# Tuning an antibody against an SOS-response repressor

An asparagine near the end of a helix lies where this antibody's heavy and light chains meet their target, an SOS-response transcriptional repressor, possibly just one domain of it.

Target sequence: MPYLNLKGEMAKRNVHIEDISKLLDLHRNSVANKINGKSSFSISEAFKIRNAFFAGEDIEYLFKKE

Starting antibody Fv: VH: QVQLQQSGPGLVKPSQTLSLTCAISGDSVSAIKRIWNWIRQSPSRGLEWLGRILYFSRFFNDYALSVKSRITINPDTSKNQFSLQLNSVTPEDTAVYYCARDLNANPLIFGIWGQGTLVTVSS VL: DIQMTQSPSSLSASVGDRVTITCRASQTIYDGLAWYQQKPGKAPKLLIYARSKLQSGVPSRFSGSGSGTDFTLTISSLQPEDFATYYCQQWNQPPTFGQGTKVEIK

Structure prediction before any mutation:
Amino acid sequence: MPYLNLKGEMAKRNVHIEDISKLLDLHRNSVANKINGKSSFSISEAFKIRNAFFAGEDIEYLFKKE
Amino acid sequence: QVQLQQSGPGLVKPSQTLSLTCAISGDSVSAIKRIWNWIRQSPSRGLEWLGRILYFSRFFNDYALSVKSRITINPDTSKNQFSLQLNSVTPEDTAVYYCARDLNANPLIFGIWGQGTLVTVSS
Amino acid sequence: DIQMTQSPSSLSASVGDRVTITCRASQTIYDGLAWYQQKPGKAPKLLIYARSKLQSGVPSRFSGSGSGTDFTLTISSLQPEDFATYYCQQWNQPPTFGQGTKVEIK
Repeated sequence: MPYLNLKGEMAKRNVHIEDISKLLDLHRNSVANKINGKSSFSISEAFKIRNAFFAGEDIEYLFKKE
Repeated sequence: QVQLQQSGPGLVKPSQTLSLTCAISGDSVSAIKRIWNWIRQSPSRGLEWLGRILYFSRFFNDYALSVKSRITINPDTSKNQFSLQLNSVTPEDTAVYYCARDLNANPLIFGIWGQGTLVTVSS
Repeated sequence: DIQMTQSPSSLSASVGDRVTITCRASQTIYDGLAWYQQKPGKAPKLLIYARSKLQSGVPSRFSGSGSGTDFTLTISSLQPEDFATYYCQQWNQPPTFGQGTKVEIK
């Protein structure tokens, strides 16, 4: 299941897969797979993403899978 | 070794604009994954995060809600600096102002701080 | 905003004492907590981040622990240079700080 709220907030703020790739030191394909639910973000990765690009958003909202 | 050196006036009159500059040595304001913050400290409100800039595919800005309508933080890549402008100040804005860089790969954890600048807002 | 409440506001201790400072968050912050030391006239200095990770160059007598909403900074054997005010800080929406704990050496 994709992280739909994350994708929506990325679109809203113009945060691209490239930005998250640079933040986490991961290949773009790895980030794309995580965003689309083919693999998961770790808790540490989720906090880094929220704290870098989505300060003010609730972590459980942002990384809800549905 | 990264150092942050602050400059700017220590006395500002009410309704005017508070302006401070943070000069960076040993790093670059536009380096990838660098996050640059302003934080202030007063006896009445303690330590208070004001906002930041960060560079990835572009510069992003985030400002504390309490000051969002009055604050601007800008990079100056040619001088390797970043600035704080806080408009329409009142005596409640009297504080020691700090610039700070986040700890590498850990946003919102402040690993390197400037020396601090006392700004008094008074007639 | 997440409110951070420190206890105590101040304490006096002798060199060699074990000192414990607590910090309570108004809601769960997981491991998103940092501790800072501030000496008079100086900027805060990062001691501990991610609840218990010791920053480079910080003496091992400093440690952090806790979970959920309750967190502790411990100085295992207080030294004269540890006279300072200590602040906790949470790294969630927006980052907020405790009001500080002043440690005075007897």

All structures and changes in binding here are computed, and none has been checked by experiment. H: and L: mark the antibody's heavy and light chains, each numbered sequentially, and residues without a prefix belong to the target. Each round mutates the working design, the best one so far, and is compared with it.

## Round 1: H:R52P

In CDR-H2, H:R52 rests on A52 and hydrogen-bonds to the backbone of N51 and A52. Does binding survive H:R52P intact?

Prediction: No, it weakens greatly, and the starting design stays.

The variant finds no reliable pose. Proline cannot donate arginine's hydrogen bonds, which probably anchor the loop.

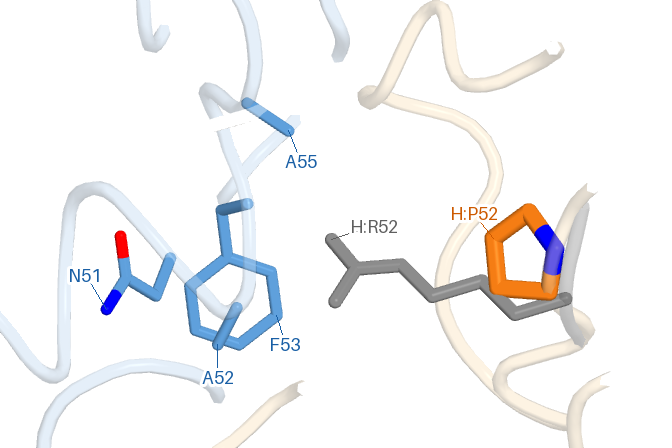
H:R52P, overlaid on the earlier pose near N51, A52 and F53, with the old side chain gray, the new one orange and the target blue. Throughout, dashed lines are the polar contacts of just the one model drawn; the description keeps to bonds found in a majority of the models.

## Round 2: H:S57I+H:L108G

H:S57 in CDR-H2 hydrogen-bonds to D19 through side chain and backbone, while H:L108 in CDR-H3 lies against N51. What does H:S57I+H:L108G do to complex formation?

Prediction: It is strongly disfavoured, and the pair is dropped.

No dependable pose emerges. Isoleucine lacks a hydroxyl and glycine offers no side chain for packing, so either could be responsible.

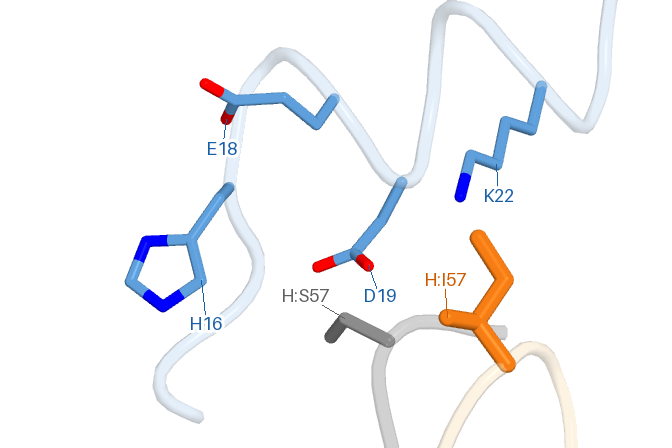
H:S57I beside H16, E18, D19 and K22.

## Round 3: H:R52S

H:R52 still reaches the backbone of N51 and A52. How does H:R52S compare with the working design in affinity?

Prediction: It falls far short, so arginine stays.

Again the pose is uncertain. Serine can donate a hydrogen bond but is probably too short. Together with proline, it suggests that this position needs both reach and donors.

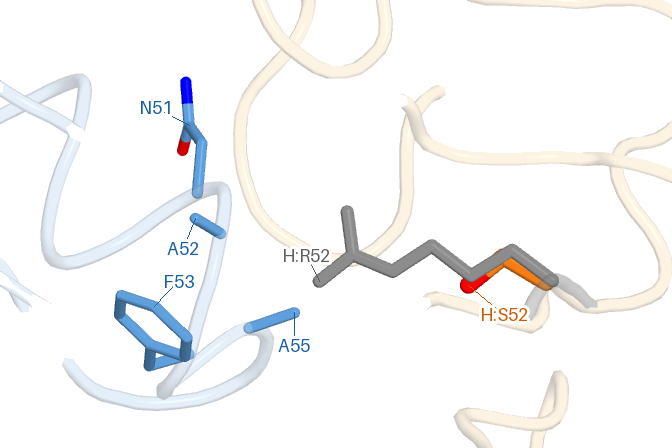
H:R52S, overlaid on the earlier pose near N51, A52 and F53.

## Round 4: L:P94W

L:P94 in CDR-L3 has no lasting contact with the target. Which direction does binding move with L:P94W?

Prediction: Upward, and L:P94W joins the working design.

Tryptophan settles against A55 and G56. These small loop residues leave room for a broad ring, which likely buries surface that proline could not reach.

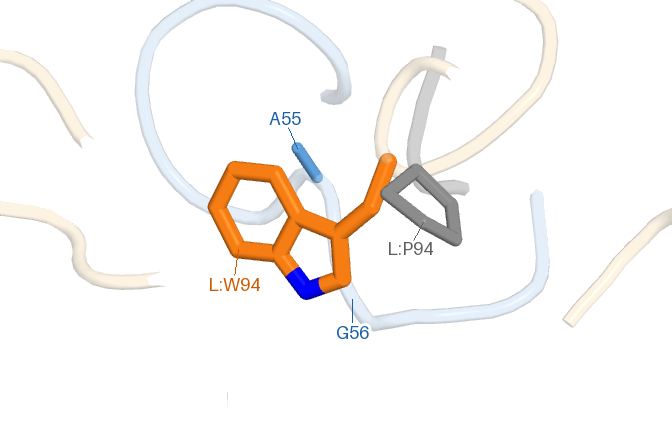
L:P94W beside A55 and G56.

## Round 5: L:G32M+L:Q93G

L:G32 in CDR-L1 makes no consistent contact, and L:Q93 in CDR-L3 only grazes R50 and A55. Is L:G32M+L:Q93G worth pursuing?

Prediction: Yes, it binds better, and both mutations are carried forward.

L:M32 meets F47, and L:G93 brushes R50, N51 and A55, although the backbone of L:N92 loses its hydrogen bond to R50. Methionine suits an aromatic neighbour and glycine may relieve crowding, but their contributions cannot be separated.

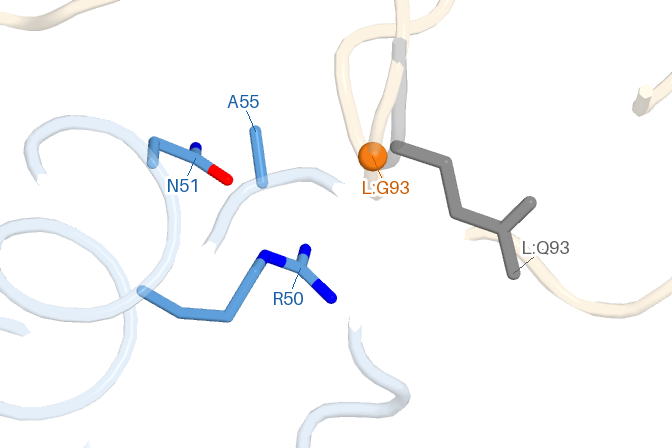
L:Q93G beside R50, N51 and A55.

## Round 6: H:S57Y+H:P107S

H:S57 hydrogen-bonds to D19, and H:P107 in CDR-H3 sits against N51 and A52. If built, would H:S57Y+H:P107S beat the working design?

Prediction: Probably not; it would fall short, so it is set aside.

Tyrosine trades the D19 bonds for packing against E18 and K22, while H:S107 hardly reaches N51. H:R58 gains a salt bridge to D19, but H:F56 leaves D19 and H:L108 leaves N51. Either mutation may drive this rearrangement.

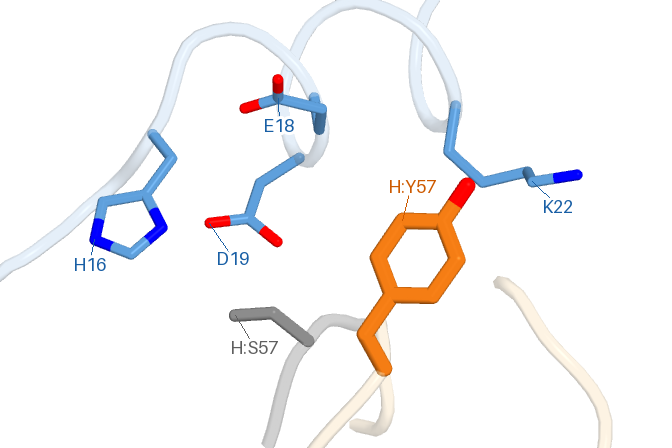
H:S57Y beside H16, E18, D19 and K22.

## Round 7: H:N106D

H:N106 in CDR-H3 has no persistent partner on the target. Does binding survive H:N106D intact?

Prediction: Yes, essentially unchanged, and the working design keeps asparagine.

Aspartate finds no steady partner either, even with K48 in the vicinity. The added charge probably faces solvent.

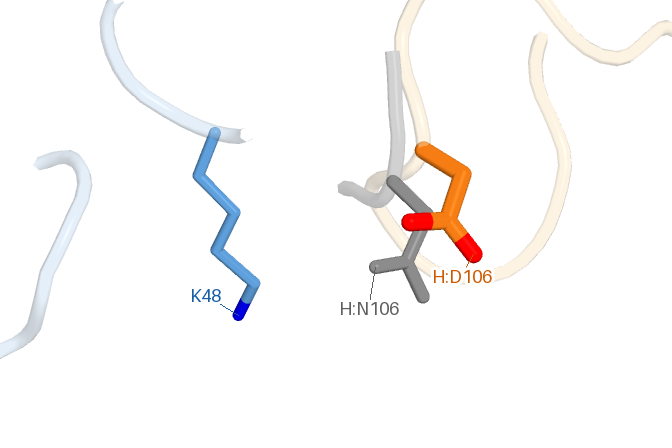
H:N106D with K48.

## Round 8: L:G93W

L:G93 lightly brushes R50, N51 and A55. How does L:G93W affect complex formation?

Prediction: It is disfavoured, and glycine remains.

Tryptophan lies against G56 and E57, and the L:N92 backbone bond to R50 returns. The added contacts do not explain the loss; perhaps the loop fits best in a shape that glycine allows.

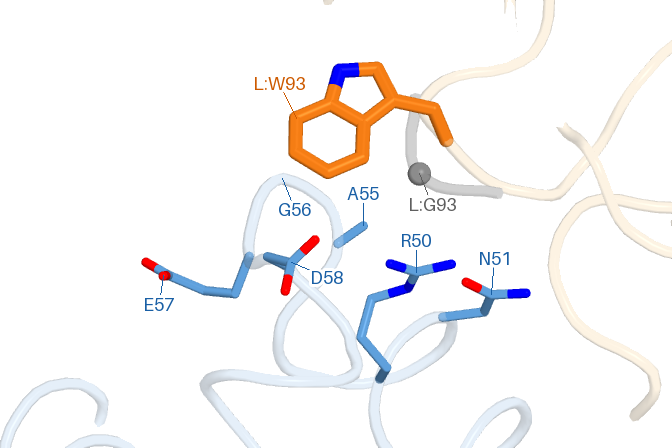
L:G93W near R50, N51, A55, G56 and E57.

## Round 9: H:F60I

H:F60 in CDR-H2 nestles among R13, V15 and F53. How does the affinity of H:F60I compare with the working design's?

Prediction: It falls short, so phenylalanine is kept.

Isoleucine retains only F53. It is hydrophobic too, but apparently cannot span the patch that the flat ring covers.

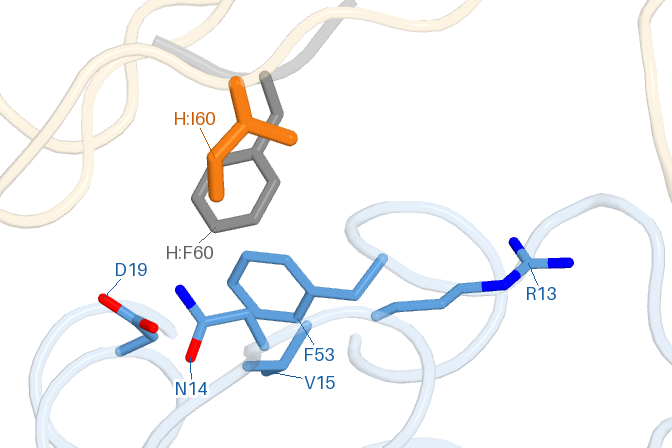
H:F60I near R13, V15, D19 and F53.

## Round 10: H:R58H

H:R58 in CDR-H2 hydrogen-bonds to the backbone of R13. Which way does binding move with H:R58H?

Prediction: Upward, and H:R58H enters the working design.

Histidine gives up that bond and leans on N14. Elsewhere, the L:G93 backbone gains a hydrogen bond to N51, and H:L54 leaves A52. A compact, mostly neutral ring may suit the neighbourhood of R13 better than another positive charge.

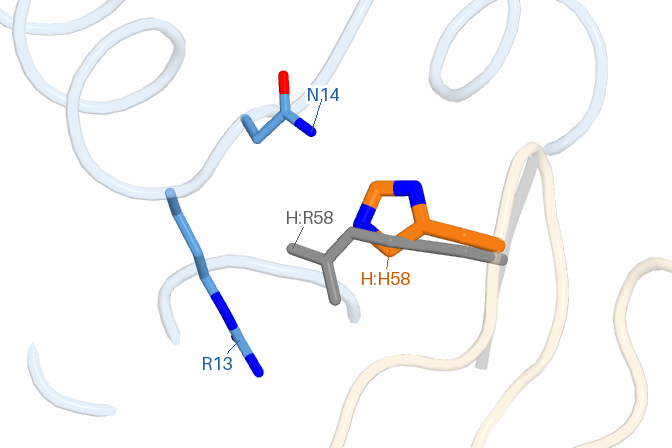
H:R58H beside R13 and N14.

## Round 11: L:G93L

L:G93 now hydrogen-bonds to N51 through its backbone. Is L:G93L worth pursuing?

Prediction: No, it binds far worse and is discarded.

Leucine loses that bond and only skims R50 and E57. As with tryptophan, the L:N92 backbone bond to R50 returns, hinting that a bulky side chain shifts the loop. Size cannot be the whole story, since leucine is the smaller of the two.

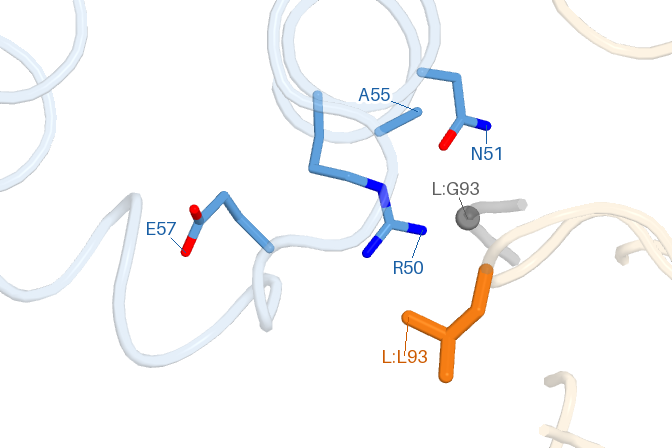
L:G93L near R50, N51, A55 and E57.

## Round 12: H:F60L

H:F60 currently touches R13, V15, D19 and F53. If built, would H:F60L beat the working design?

Prediction: Probably not; it would bind less well, and H:F60 stays.

Like isoleucine, leucine keeps only F53. Neighbours pick up contacts, but H:N61 loses its backbone hydrogen bond to R13. Both results suggest that the ring's breadth matters.

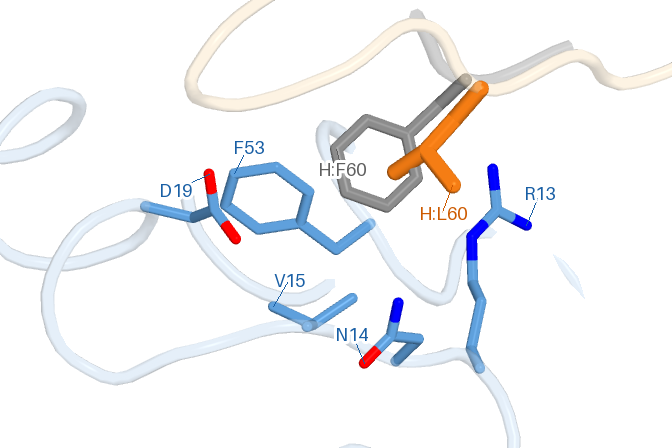
H:F60L near R13, V15, D19 and F53.

## Round 13: H:F56L+L:N92H

H:F56 in CDR-H2 lies against D19, K22, L23 and F53, while L:N92 in CDR-L3 hydrogen-bonds to R50. Does binding survive H:F56L+L:N92H intact?

Prediction: No, it weakens sharply, and neither mutation is kept.

Leucine retains the same partners and adds a backbone bond to K22. Histidine bonds to R50 and the backbone of G56. However, H:H58 leaves N14, H:P107 leaves A52 and H:L108 leaves N51. The local gains may cost the wider fit, though neither mutation can be singled out.

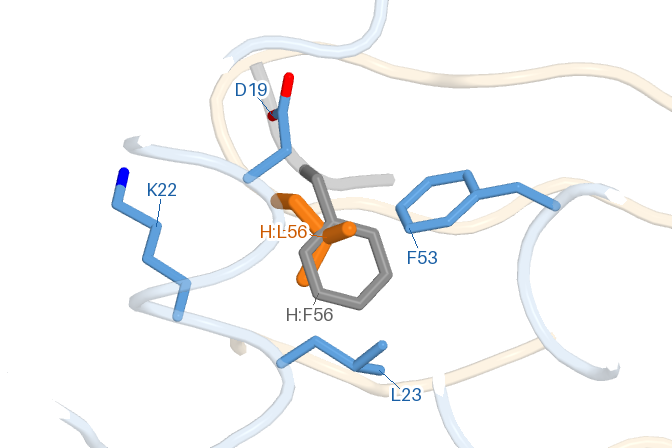
H:F56L beside D19, K22, L23 and F53.

## Round 14: H:S57D+H:L108I

H:S57 bonds to D19, and H:L108 rests on N51. What becomes of complex formation with H:S57D+H:L108I?

Prediction: It is disfavoured, so the working design stands.

Isoleucine still touches N51. Aspartate keeps the backbone bond to D19 and gains a hydrogen bond to H16, but places negative charge beside E18 and D19. Repulsion is a plausible cause, although the isoleucine may contribute.

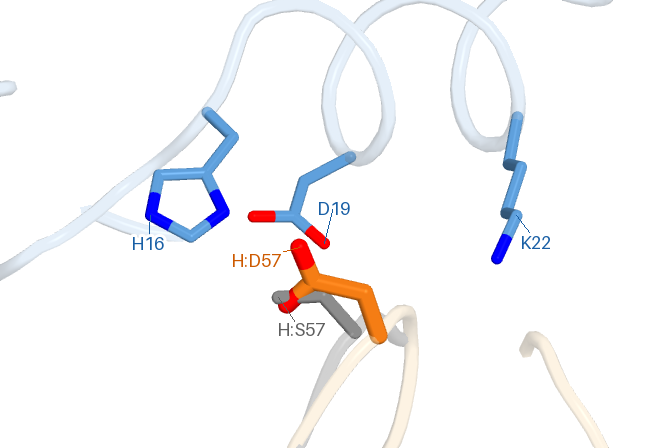
H:S57D beside H16, D19 and K22.

## Round 15: H:S57L

The hydroxyl of H:S57 hydrogen-bonds to D19. How does H:S57L alone compare with the working design in affinity?

Prediction: It falls short, and serine is retained.

Leucine keeps the backbone bond and presses against H16, E18 and D19, but its side chain cannot hydrogen-bond. This acidic spot seems to prefer a small neutral donor, which also fits the isoleucine, tyrosine and aspartate variants.

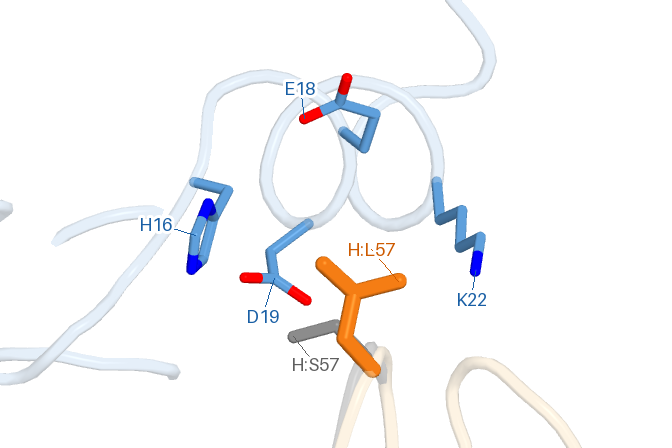
H:S57L beside H16, E18, D19 and K22.

## Round 16: H:F56M

H:F56 covers D19, K22, L23 and F53. Which direction does binding move with H:F56M?

Prediction: Nowhere; it stays about flat, and phenylalanine remains.

Methionine meets the same residues, while H:L54 gains contact with A52 and F53. A flexible hydrophobic chain can apparently stand in for the ring.

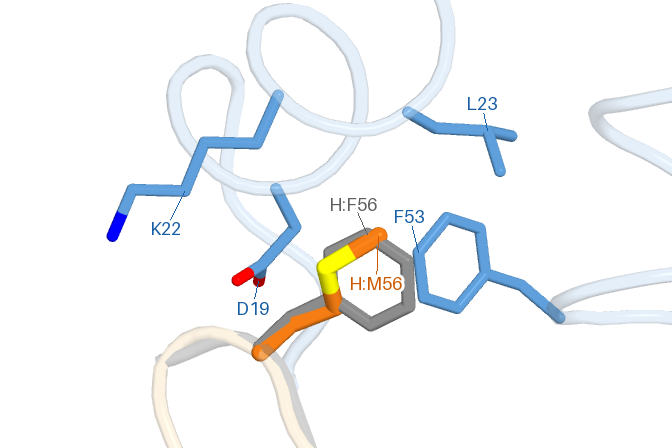
H:F56M beside D19, K22, L23 and F53.

## Round 17: L:N92S

The side chain of L:N92 hydrogen-bonds to R50. Is L:N92S worth pursuing?

Prediction: No, it binds worse, so asparagine stays.

Serine bonds to R50 only through its backbone, and L:G93 loses its bond to N51. Asparagine may both reach R50 and position the neighbouring backbone.

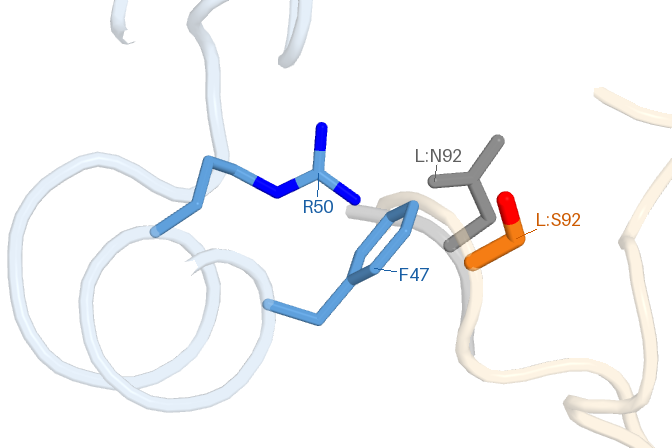
L:N92S near F47 and R50.

## The resulting design

The best design carries H:R58H+L:G32M+L:Q93G+L:P94W. It has a confidently modelled interface and is predicted to bind far better than the starting antibody.

Final sequence: VH: QVQLQQSGPGLVKPSQTLSLTCAISGDSVSAIKRIWNWIRQSPSRGLEWLGRILYFSHFFNDYALSVKSRITINPDTSKNQFSLQLNSVTPEDTAVYYCARDLNANPLIFGIWGQGTLVTVSS VL: DIQMTQSPSSLSASVGDRVTITCRASQTIYDMLAWYQQKPGKAPKLLIYARSKLQSGVPSRFSGSGSGTDFTLTISSLQPEDFATYYCQQWNGWPTFGQGTKVEIK

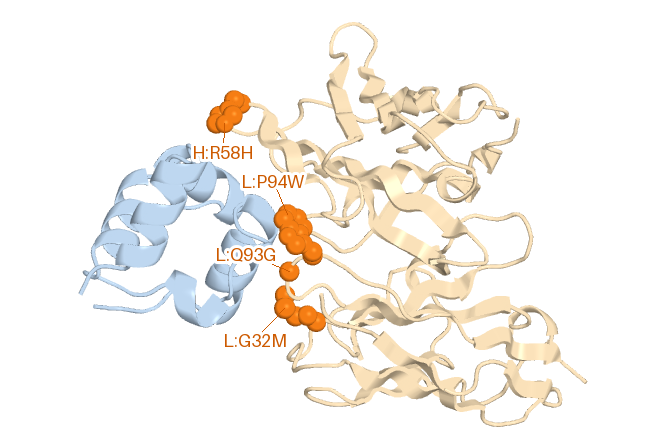
The whole final complex, with the target pale blue, the antibody pale orange and the side chains changed from the start as orange spheres.

## What this target wants

In CDR-H2, the predictions favour a long donor, H:R52, for the backbone of N51 and A52, and a small hydroxyl, H:S57, for D19. They favour an aromatic ring at H:60 across R13, V15 and F53, and histidine over arginine at H:58 beside N14. At H:56, phenylalanine and methionine serve about equally.

On the light chain, they favour tryptophan at L:94 over A55 and G56, asparagine at L:92 for R50, and glycine at L:93 beside N51. Methionine at L:32 meets F47, though it was tested only together with that glycine.

H:P107 and H:L108 pack against N51 but were never changed alone. The modelled salt bridges from H:K33 to D25 and from H:D62 to R13 went untested.

The predictions argue against shortening H:R52, putting branched aliphatic residues at H:60, and adding bulk at H:57 or L:93. Negative charge beside D19 also looks risky. Extra contacts alone are a poor guide, since several variants gain them and are still predicted to bind worse.